# Exploring a minibinder against a DUF6950 protein

The target is a DUF6950 domain-containing protein from Alphaproteobacteria.

Target sequence: MTINRDIPALLHWIAAHRFQPHSWGRGGCCVSYALGGVHAQTGIDHLADLPVWSTRAEALAVARQLGGLTVALDARLVPIAPALAQRGDIAGLADRAFGVRLMIVEGELLSGPGELRQERLPRSAMVRAWSALPAGEPASE

Starting binder sequence: GPREVYKKVMSQLQQMPTSERFQRTLKRIYENFLASLKKLEELKQRRAAAGEGEEGIAEARRFRKEMEREAIEEMQKLMRDAIAELQ

A model of the two together, with the target as the first chain:
């Protein structure tokens, strides 16, 4: 059988981060927020085998080492059409520095770190999406 | 305010069976809210040092009240979610 989404754990993750200020460390950036949501849902920690970063420059260096953030996500998660993104999936939005910045799909809204608290945007802002579920697993029905 | 709501919700959660995850989440919400207020205060002081008038300070105060309202709502929602899960 397959991994089911632990939705209560996801909701606790989102709530706990509602007011967390953005930081470039792995505790407060968009990548750690989004992949933390995947970890909460599935138990799979995609950050575990990545280099540690704590500044913007280090984050850019890690992204470059991986071939770009989009490439890094394509290698770890299943890309899906934005229209198919479900609550808990990862949304990618255009970003000049990293190519993409990440948010969690909450339904009609996307949430991600902001300077003082989470920013929320309409789901129509996403240009890419990835499933939180591992490759080879059927999407939840 | 937010401090009083935090204490009230925490007290209620501590009387519920199997509420440890809700207690941890509530604590993180409140601690992060306090961290955000600290950042807001630092931003306000920087704007004052840069010569911004009372308009900028007043806007920061309105933003703080909005954040306080939002924090109260989030903590109360967590309590409602805890009650719903118990049922």
């Amino acid at each position: 059988m397959t991994i089911n989404r632990d939705i209560p754990a996801l909701l606790h993750w989102i709530a706990a981060h509602r007011f967390q200020p953005h930081s470039w460390g792995r505790g407060g950036c968009c990548v750690s927020y989004a992949l933390g949501g995947v970890h909460a849902q599935t138990g799979i920690d995609h950050l575990a085998d990545l280099p540690v970063w704590s500044t913007r420059a280090e984050a850019l260096a890690v992204a470059r080492q991986l071939g770009g953030l989009t490439v890094a996500l394509d290698a770890r998660l299943v890309p899906i059409a934005p229209a198919l993104a479900q609550r808990g999936d990862i949304a990618g939005l255009a970003d000049r520095a990293f190519g993409v910045r990440l948010m969690i799909v909450e339904g009609e809204l996307l949430s991600g770190p902001g300077e003082l608290r989470q920013e929320r945007l309409p789901r129509s802002a996403m240009v890419r999406a990835w499933s939180a579920l591992p490759a080879g697993e059927p999407a939840s029905e | 305010g937010p401090r009083e709501v935090y204490k009230k919700v925490m007290s209620q959660l501590q009387q519920m069976p199997t509420s440890e995850r809700f207690q941890r989440t509530l604590k993180r919400i409140y601690e992060n809210f306090l961290a955000s207020l600290k950042k807001l205060e630092e931003l306000k002081q920087r704007r004052a040092a840069a010569g911004e008038g009372e308009e900028g300070i007043a806007e920061a105060r309105r933003f703080r009240k909005e954040m306080e309202r939002e924090a109260i709502e989030e903590m109360q929602k967590l309590m409602r979610d805890a009650i719903a899960e118990l049922q």

All structures and outcomes here are computed predictions rather than measurements.

## 1. F22D+E70M

Q: How does the binder mutant F22D+E70M compare with the starting design, our initial reference?

A: It is inferior by the score. On the binder's second helix, D22 still lies against target H12 and adds a hydrogen bond, but gives up an aromatic ring. On the third helix, M70 keeps contact with target F19 and R117 while losing the salt bridge to that arginine. Either loss could be responsible.

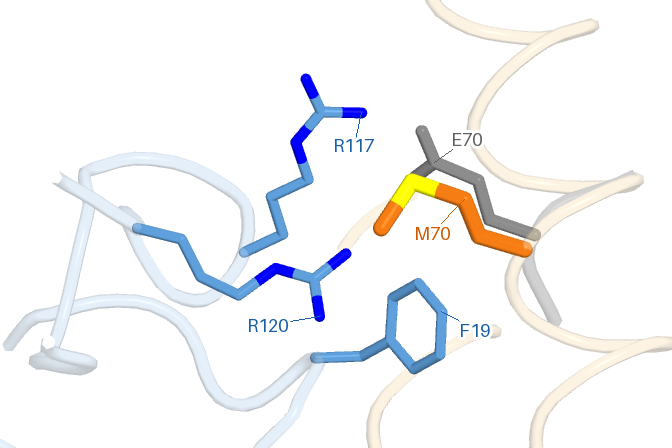
E70M beside target F19, R117 and R120, with the old side chain in gray, the new one in orange and target residues in blue. The close-ups each come from a single predicted structure, whose polar contacts are dashed; only those that persist from model to model count as bonds in the text.

## 2. R21L+E70Q

Q: What happens with R21L+E70Q?

A: The score rates this mutant inferior to the reference. Binder L21 rests on target H12, as the arginine did. The neutral Q70 retains target F19 but lets go of target R117, and binder E66 loses its salt bridge to R117 too. Leaving that positive charge without either acidic partner may be costly, though R21L could also contribute.

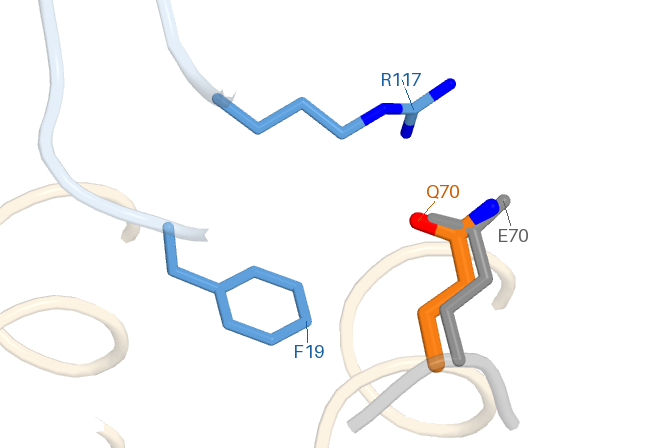
E70Q with target F19 and R117.

## 3. L40P+E74L

Q: How does the binder fare with L40P+E74L?

A: It comes out far inferior by the score. In the reference, binder L40 meets target L116, and binder E74 forms a salt bridge with target R18. The mutant cannot be placed reliably on the target, so its contacts are unknown. Proline may disrupt the second helix, and leucine at position 74 cannot pair with a charge.

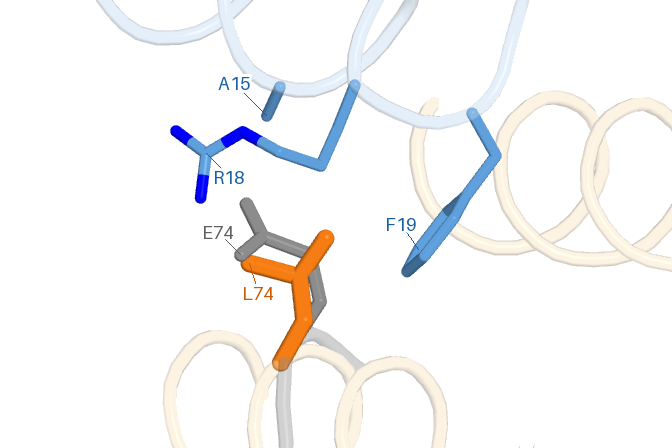
E74L near target A15, R18 and F19.

## 4. L40V+M67W

Q: What does L40V+M67W do?

A: The result is inferior by the score. The shorter V40 hardly reaches target L116. Binder M67 only grazed the target, whereas W67 presses against target L116 and R117. Meanwhile, R117 loses its contact with binder F63 and its salt bridge with binder E66. The bulky ring may crowd its neighbours, adding to the loss of packing at position 40.

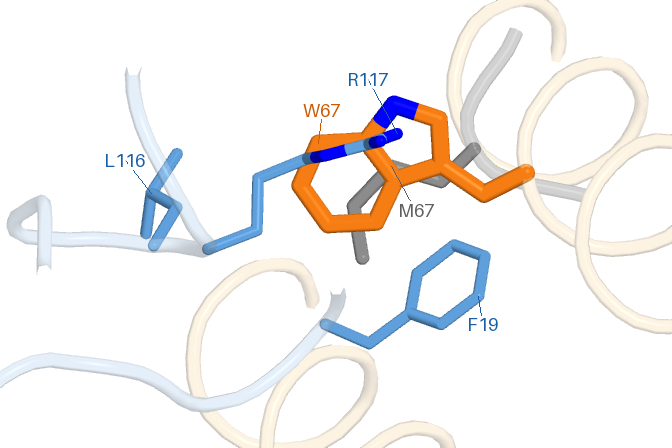
M67W alongside target F19, L116 and R117.

## 5. L40E+E70D

Q: Where does L40E+E70D stand against the reference?

A: By the score, it is far inferior. No dependable bound arrangement emerges, so any explanation rests on the old contacts. Binder E40 would put a charge against the nonpolar target L116. D70 keeps its charge but is one carbon shorter than glutamate, and might struggle to reach target F19 and R117.

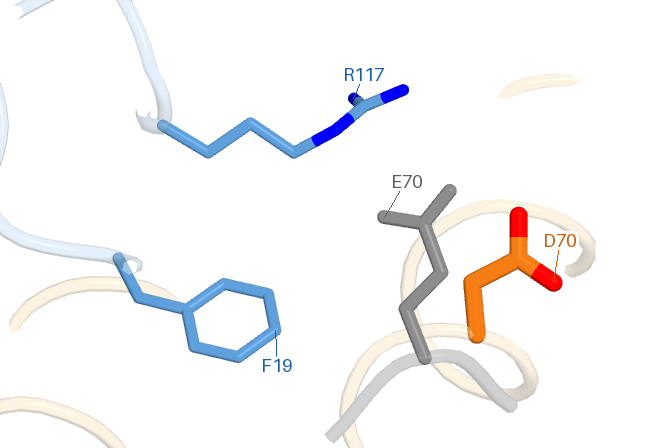
E70D near target F19 and R117, with the mutant overlaid on the reference's pose.

## 6. R28A+I29M

Q: What follows from the neighbouring replacements R28A+I29M?

A: This mutant is superior by the score and becomes the reference. Binder A28 keeps contact with target A16 but gives up arginine's hydrogen bond to target H17. M29 covers target A15 and F19, as isoleucine did. Elsewhere, binder T25 gains contact with target A15, and binder E74 with target F19. A small residue beside a flexible one may let the helices settle more snugly, although the two effects cannot be separated.

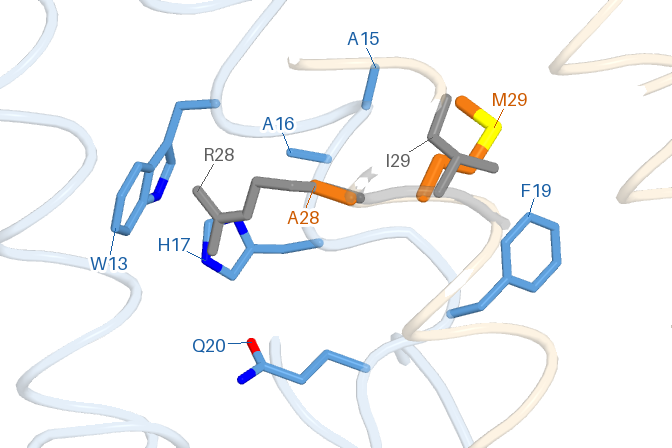
R28A and I29M among target W13, A15, A16, H17, F19 and Q20.

## 7. K39R+F63H

Q: With R28A+I29M carried forward, what is the effect of K39R+F63H?

A: The score is about level, so the reference stays. Binder R39 preserves lysine's contacts and adds a hydrogen bond to the backbone of target E115. H63, however, only brushes target L116, where phenylalanine lay against both L116 and R117. Binder L43 gains contact with target L116, while binder S36 loses its hydrogen bond to that residue's backbone. The gains and losses may cancel.

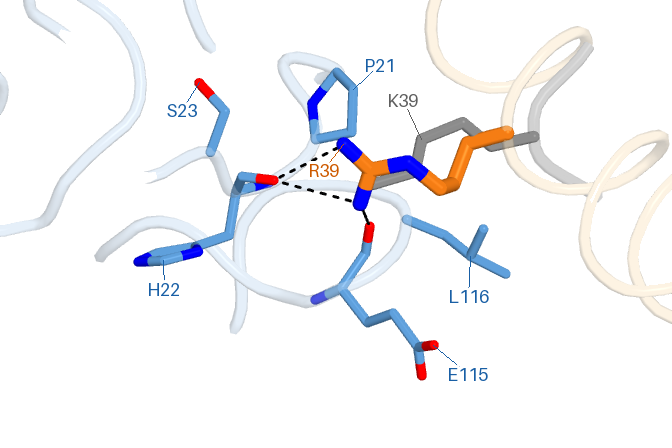
K39R with target P21, H22, S23, E115 and L116.

## 8. F22Q+F63D

Q: How does F22Q+F63D compare?

A: It proves inferior by the score. Binder Q22 still touches target H12, but D63 has no lasting target contact, forfeiting the packing on target L116 and R117. Other mutants loosen contact at position 63 without a net penalty, so the cause may be the new charge there or the missing ring at position 22.

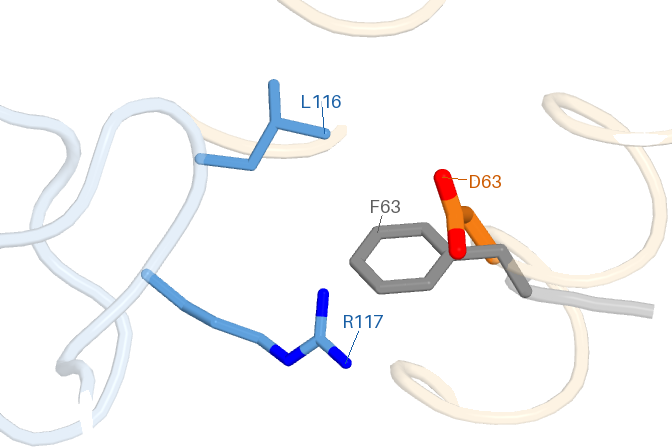
F63D near target L116 and R117.

## 9. A28N+S36M

Q: What comes of A28N+S36M?

A: Mutant and reference are roughly tied by the score, and neither replacement is kept. Binder N28 makes less contact with target A16 than alanine does. M36 exchanges serine's hydrogen bond to the backbone of target L116 for packing against the same residue, and binder F63 slips off target R117. The added nonpolar contact may offset these losses.

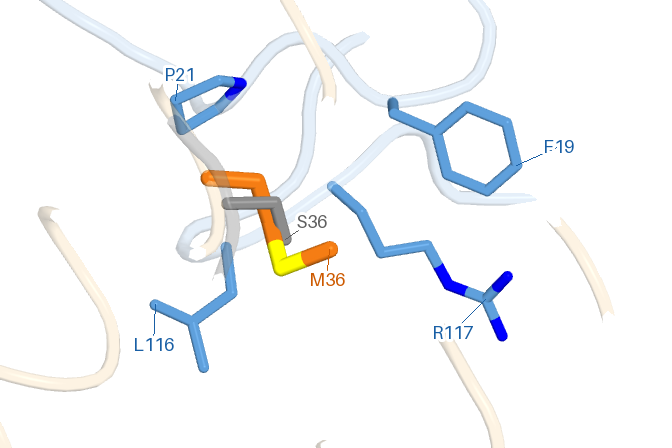
S36M beside target F19, P21, L116 and R117.

## 10. F63I+E70M

Q: How does the design respond to F63I+E70M?

A: The score hardly moves, leaving the reference in place. Binder I63 only skims target L116 and R117, and M70 stays on target F19 without the salt bridge to R117. These thinner contacts do not explain the tie. It does suggest that the charge at position 70 is dispensable here, and that F22D may have contributed to the first mutant's result.

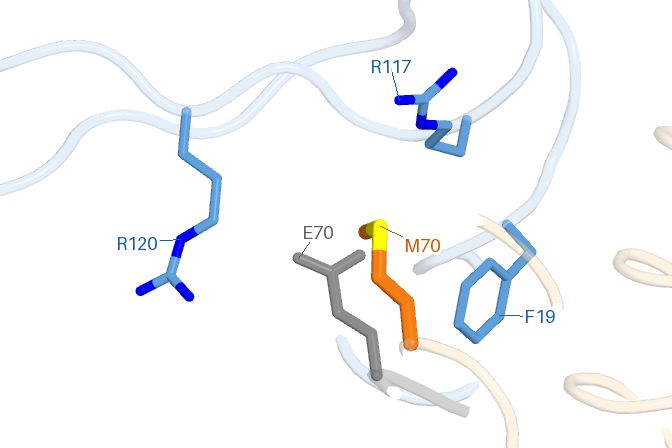
E70M with target F19, R117 and R120.

## 11. M29L+M67L

Q: What if two methionines become leucines, in M29L+M67L?

A: The mutant is comparable by the score and is not adopted. Binder L29 holds target F19 but loses target A15, while L67 keeps target R117 and adds F19. Binder L43 picks up target L116, and binder K39 leaves target P21. Both replacements remain hydrophobic and seem mainly to redistribute the packing.

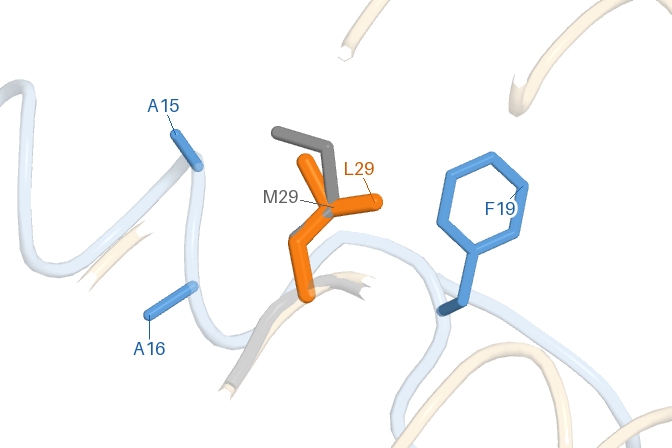
M29L near target A15, A16 and F19.

## 12. F33W+E70N

Q: What is the outcome of F33W+E70N?

A: The score places it far inferior to the reference. Both new side chains still meet target F19, but N70 lacks the salt bridge to target R117. That loss alone seems insufficient, since mutant 10 tolerates it. Tryptophan may be too large beside target F19, or the short, polar asparagine may cover that ring poorly.

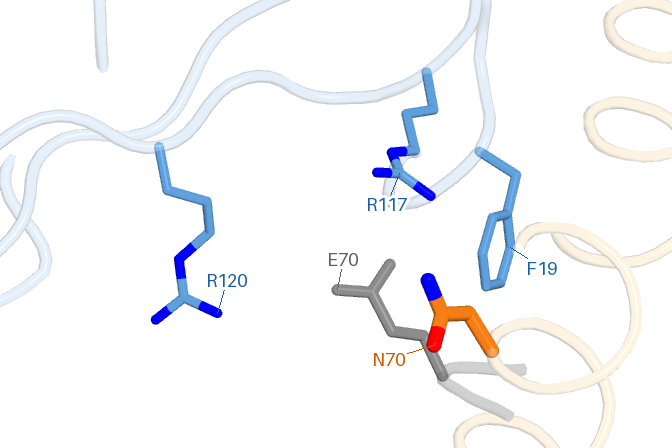
E70N alongside target F19, R117 and R120.

## 13. M29L+K39R

Q: How do the replacements in M29L+K39R behave together?

A: They leave the score essentially unchanged, and the reference stands. Binder R39 again adds a hydrogen bond to the backbone of target E115, and binder L43 gains contact with target E115 and L116. Against that, L29 loses target A15 and R39 no longer rests on target P21, which may even things out.

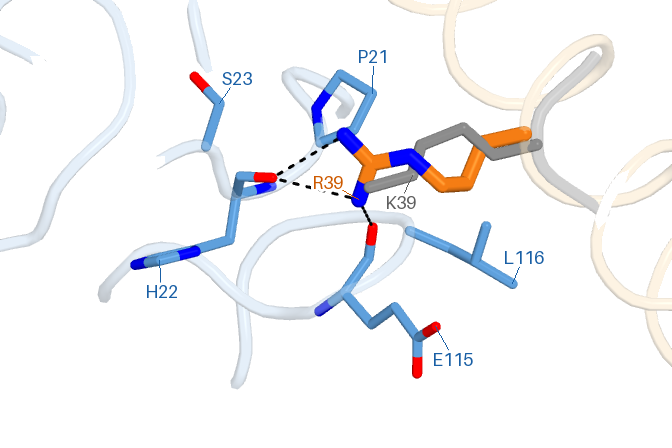
K39R among target P21, H22, S23, E115 and L116.

## 14. K39N+F63W

Q: What about K39N+F63W?

A: It is on a par with the reference by the score and is set aside. Binder N39 loses lysine's hydrogen bond to the backbone of target H22 and most of its packing. W63 touches target L116 but no longer R117. Binder S36 gains a hydrogen bond to the backbone of target F19, though the contacts do not fully explain why the losses cost so little.

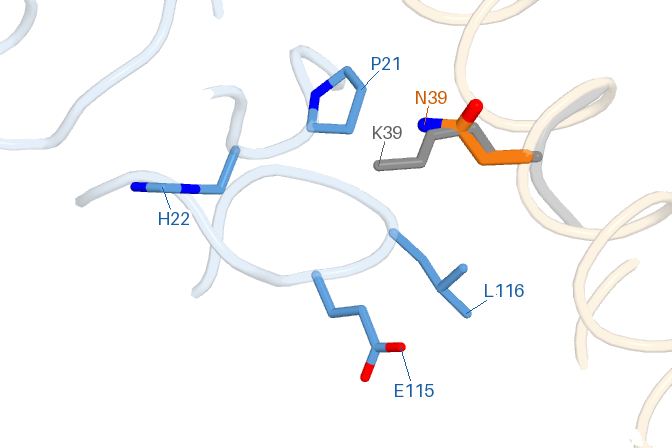
K39N with target P21, H22, E115 and L116.

## 15. K39R+M67L

Q: Where does the pairing K39R+M67L land?

A: It is superior by the score, and both replacements enter the reference. Binder R39 keeps lysine's packing on target P21 and L116 and its hydrogen bond to the backbone of target H22, and adds another to the backbone of target E115. Arginine's branched tip is well suited to bridging backbone carbonyls. L67 lies against target R117, as methionine did, and may steady the helix. Each replacement gives a tie when paired with M29L, so the benefit appears to depend on their combination or on keeping binder M29.

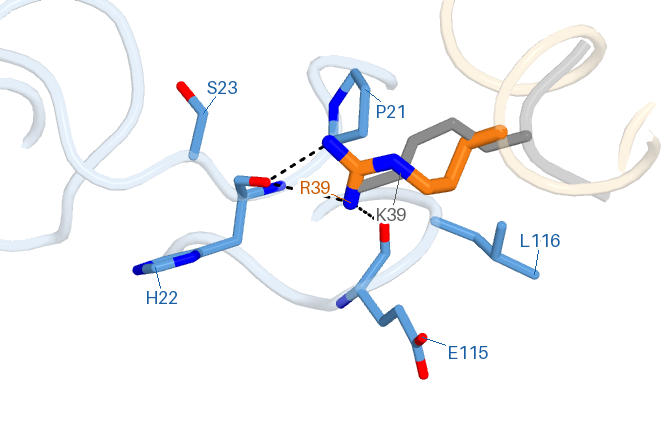
K39R beside target P21, H22, S23, E115 and L116.

## 16. A48I+F63I

Q: With K39R+M67L now included, what does A48I+F63I do?

A: The score rates it superior, making it the new reference. Binder position 48 has no persistent target contact as either alanine or isoleucine. Binder F63 also lacks one in the preceding reference, and I63 only lightly touches target L116 and R117. Such faint contacts hardly explain the gain, which might instead come from packing within the binder.

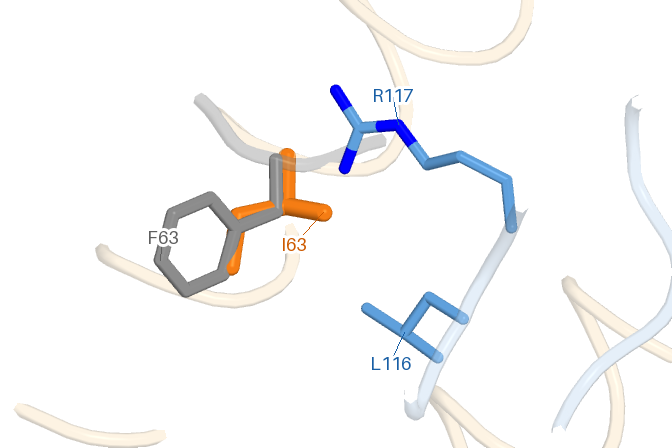
F63I near target L116 and R117.

## 17. V9Y+E66K

Q: How does V9Y+E66K fare?

A: By the score it is about equal, so the reference is retained. Position 9, on the binder's first helix, makes no sustained target contact before or after. K66 replaces a salt bridge to target R117 with a nearby positive charge. That would ordinarily be unfavorable, and the contacts leave the tie unexplained.

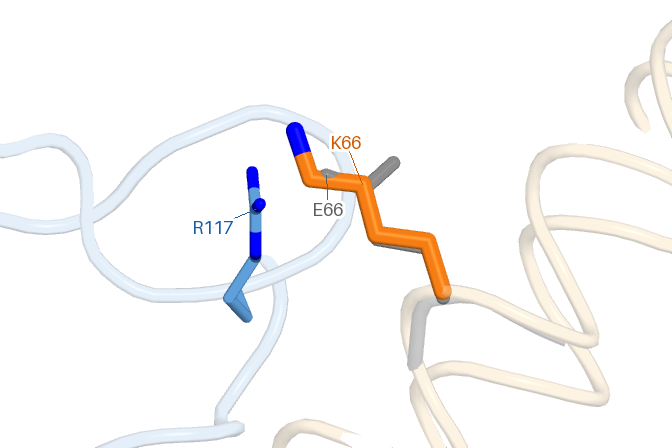
E66K beside target R117.

## The resulting design

The best design overall is mutant 16, which carries R28A+I29M+K39R+A48I+F63I+M67L. It is far superior to the start by the score, and its interface is predicted with confidence.

Final binder sequence: GPREVYKKVMSQLQQMPTSERFQRTLKAMYENFLASLKRLEELKQRRIAAGEGEEGIAEARRIRKELEREAIEEMQKLMRDAIAELQ

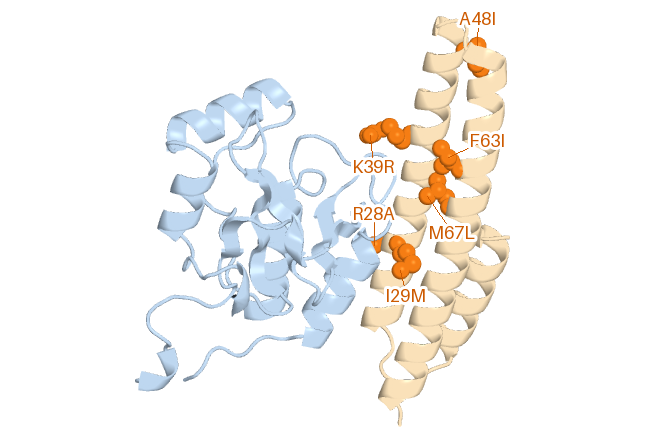
The whole final complex, with the target in pale blue, the binder in pale orange and side chains that differ from the start as orange spheres.

## What this target wants from a binder

The predictions favor a binder whose second helix runs from target H12, A15 and A16 to the loops bearing target F19 and L116, with the third helix alongside. Because the replacements come in pairs, individual preferences remain inferences.

Against the target helix, they favor an aromatic F22, a hydrogen-bonding T25 and a small A28 beside a flexible M29. Target F19 is the hub, surrounded by binder M29, N32, F33, E70, A71 and E74. The target's exposed backbone takes hydrogen bonds from binder N32, S36 and R39, while target L116 suits a leucine at binder position 40. Binder R39 does best together with L67, and I48 together with I63. Binder E66 and E70 pair with target R117, although either charge can be lost in some settings without a net cost.

The combinations to avoid are those that make binder F22 polar, replace L40 with proline, valine or glutamate, shorten E70 to aspartate or asparagine, pair R21L with E70Q, put aspartate at position 63, or bring tryptophan to position 33 or 67.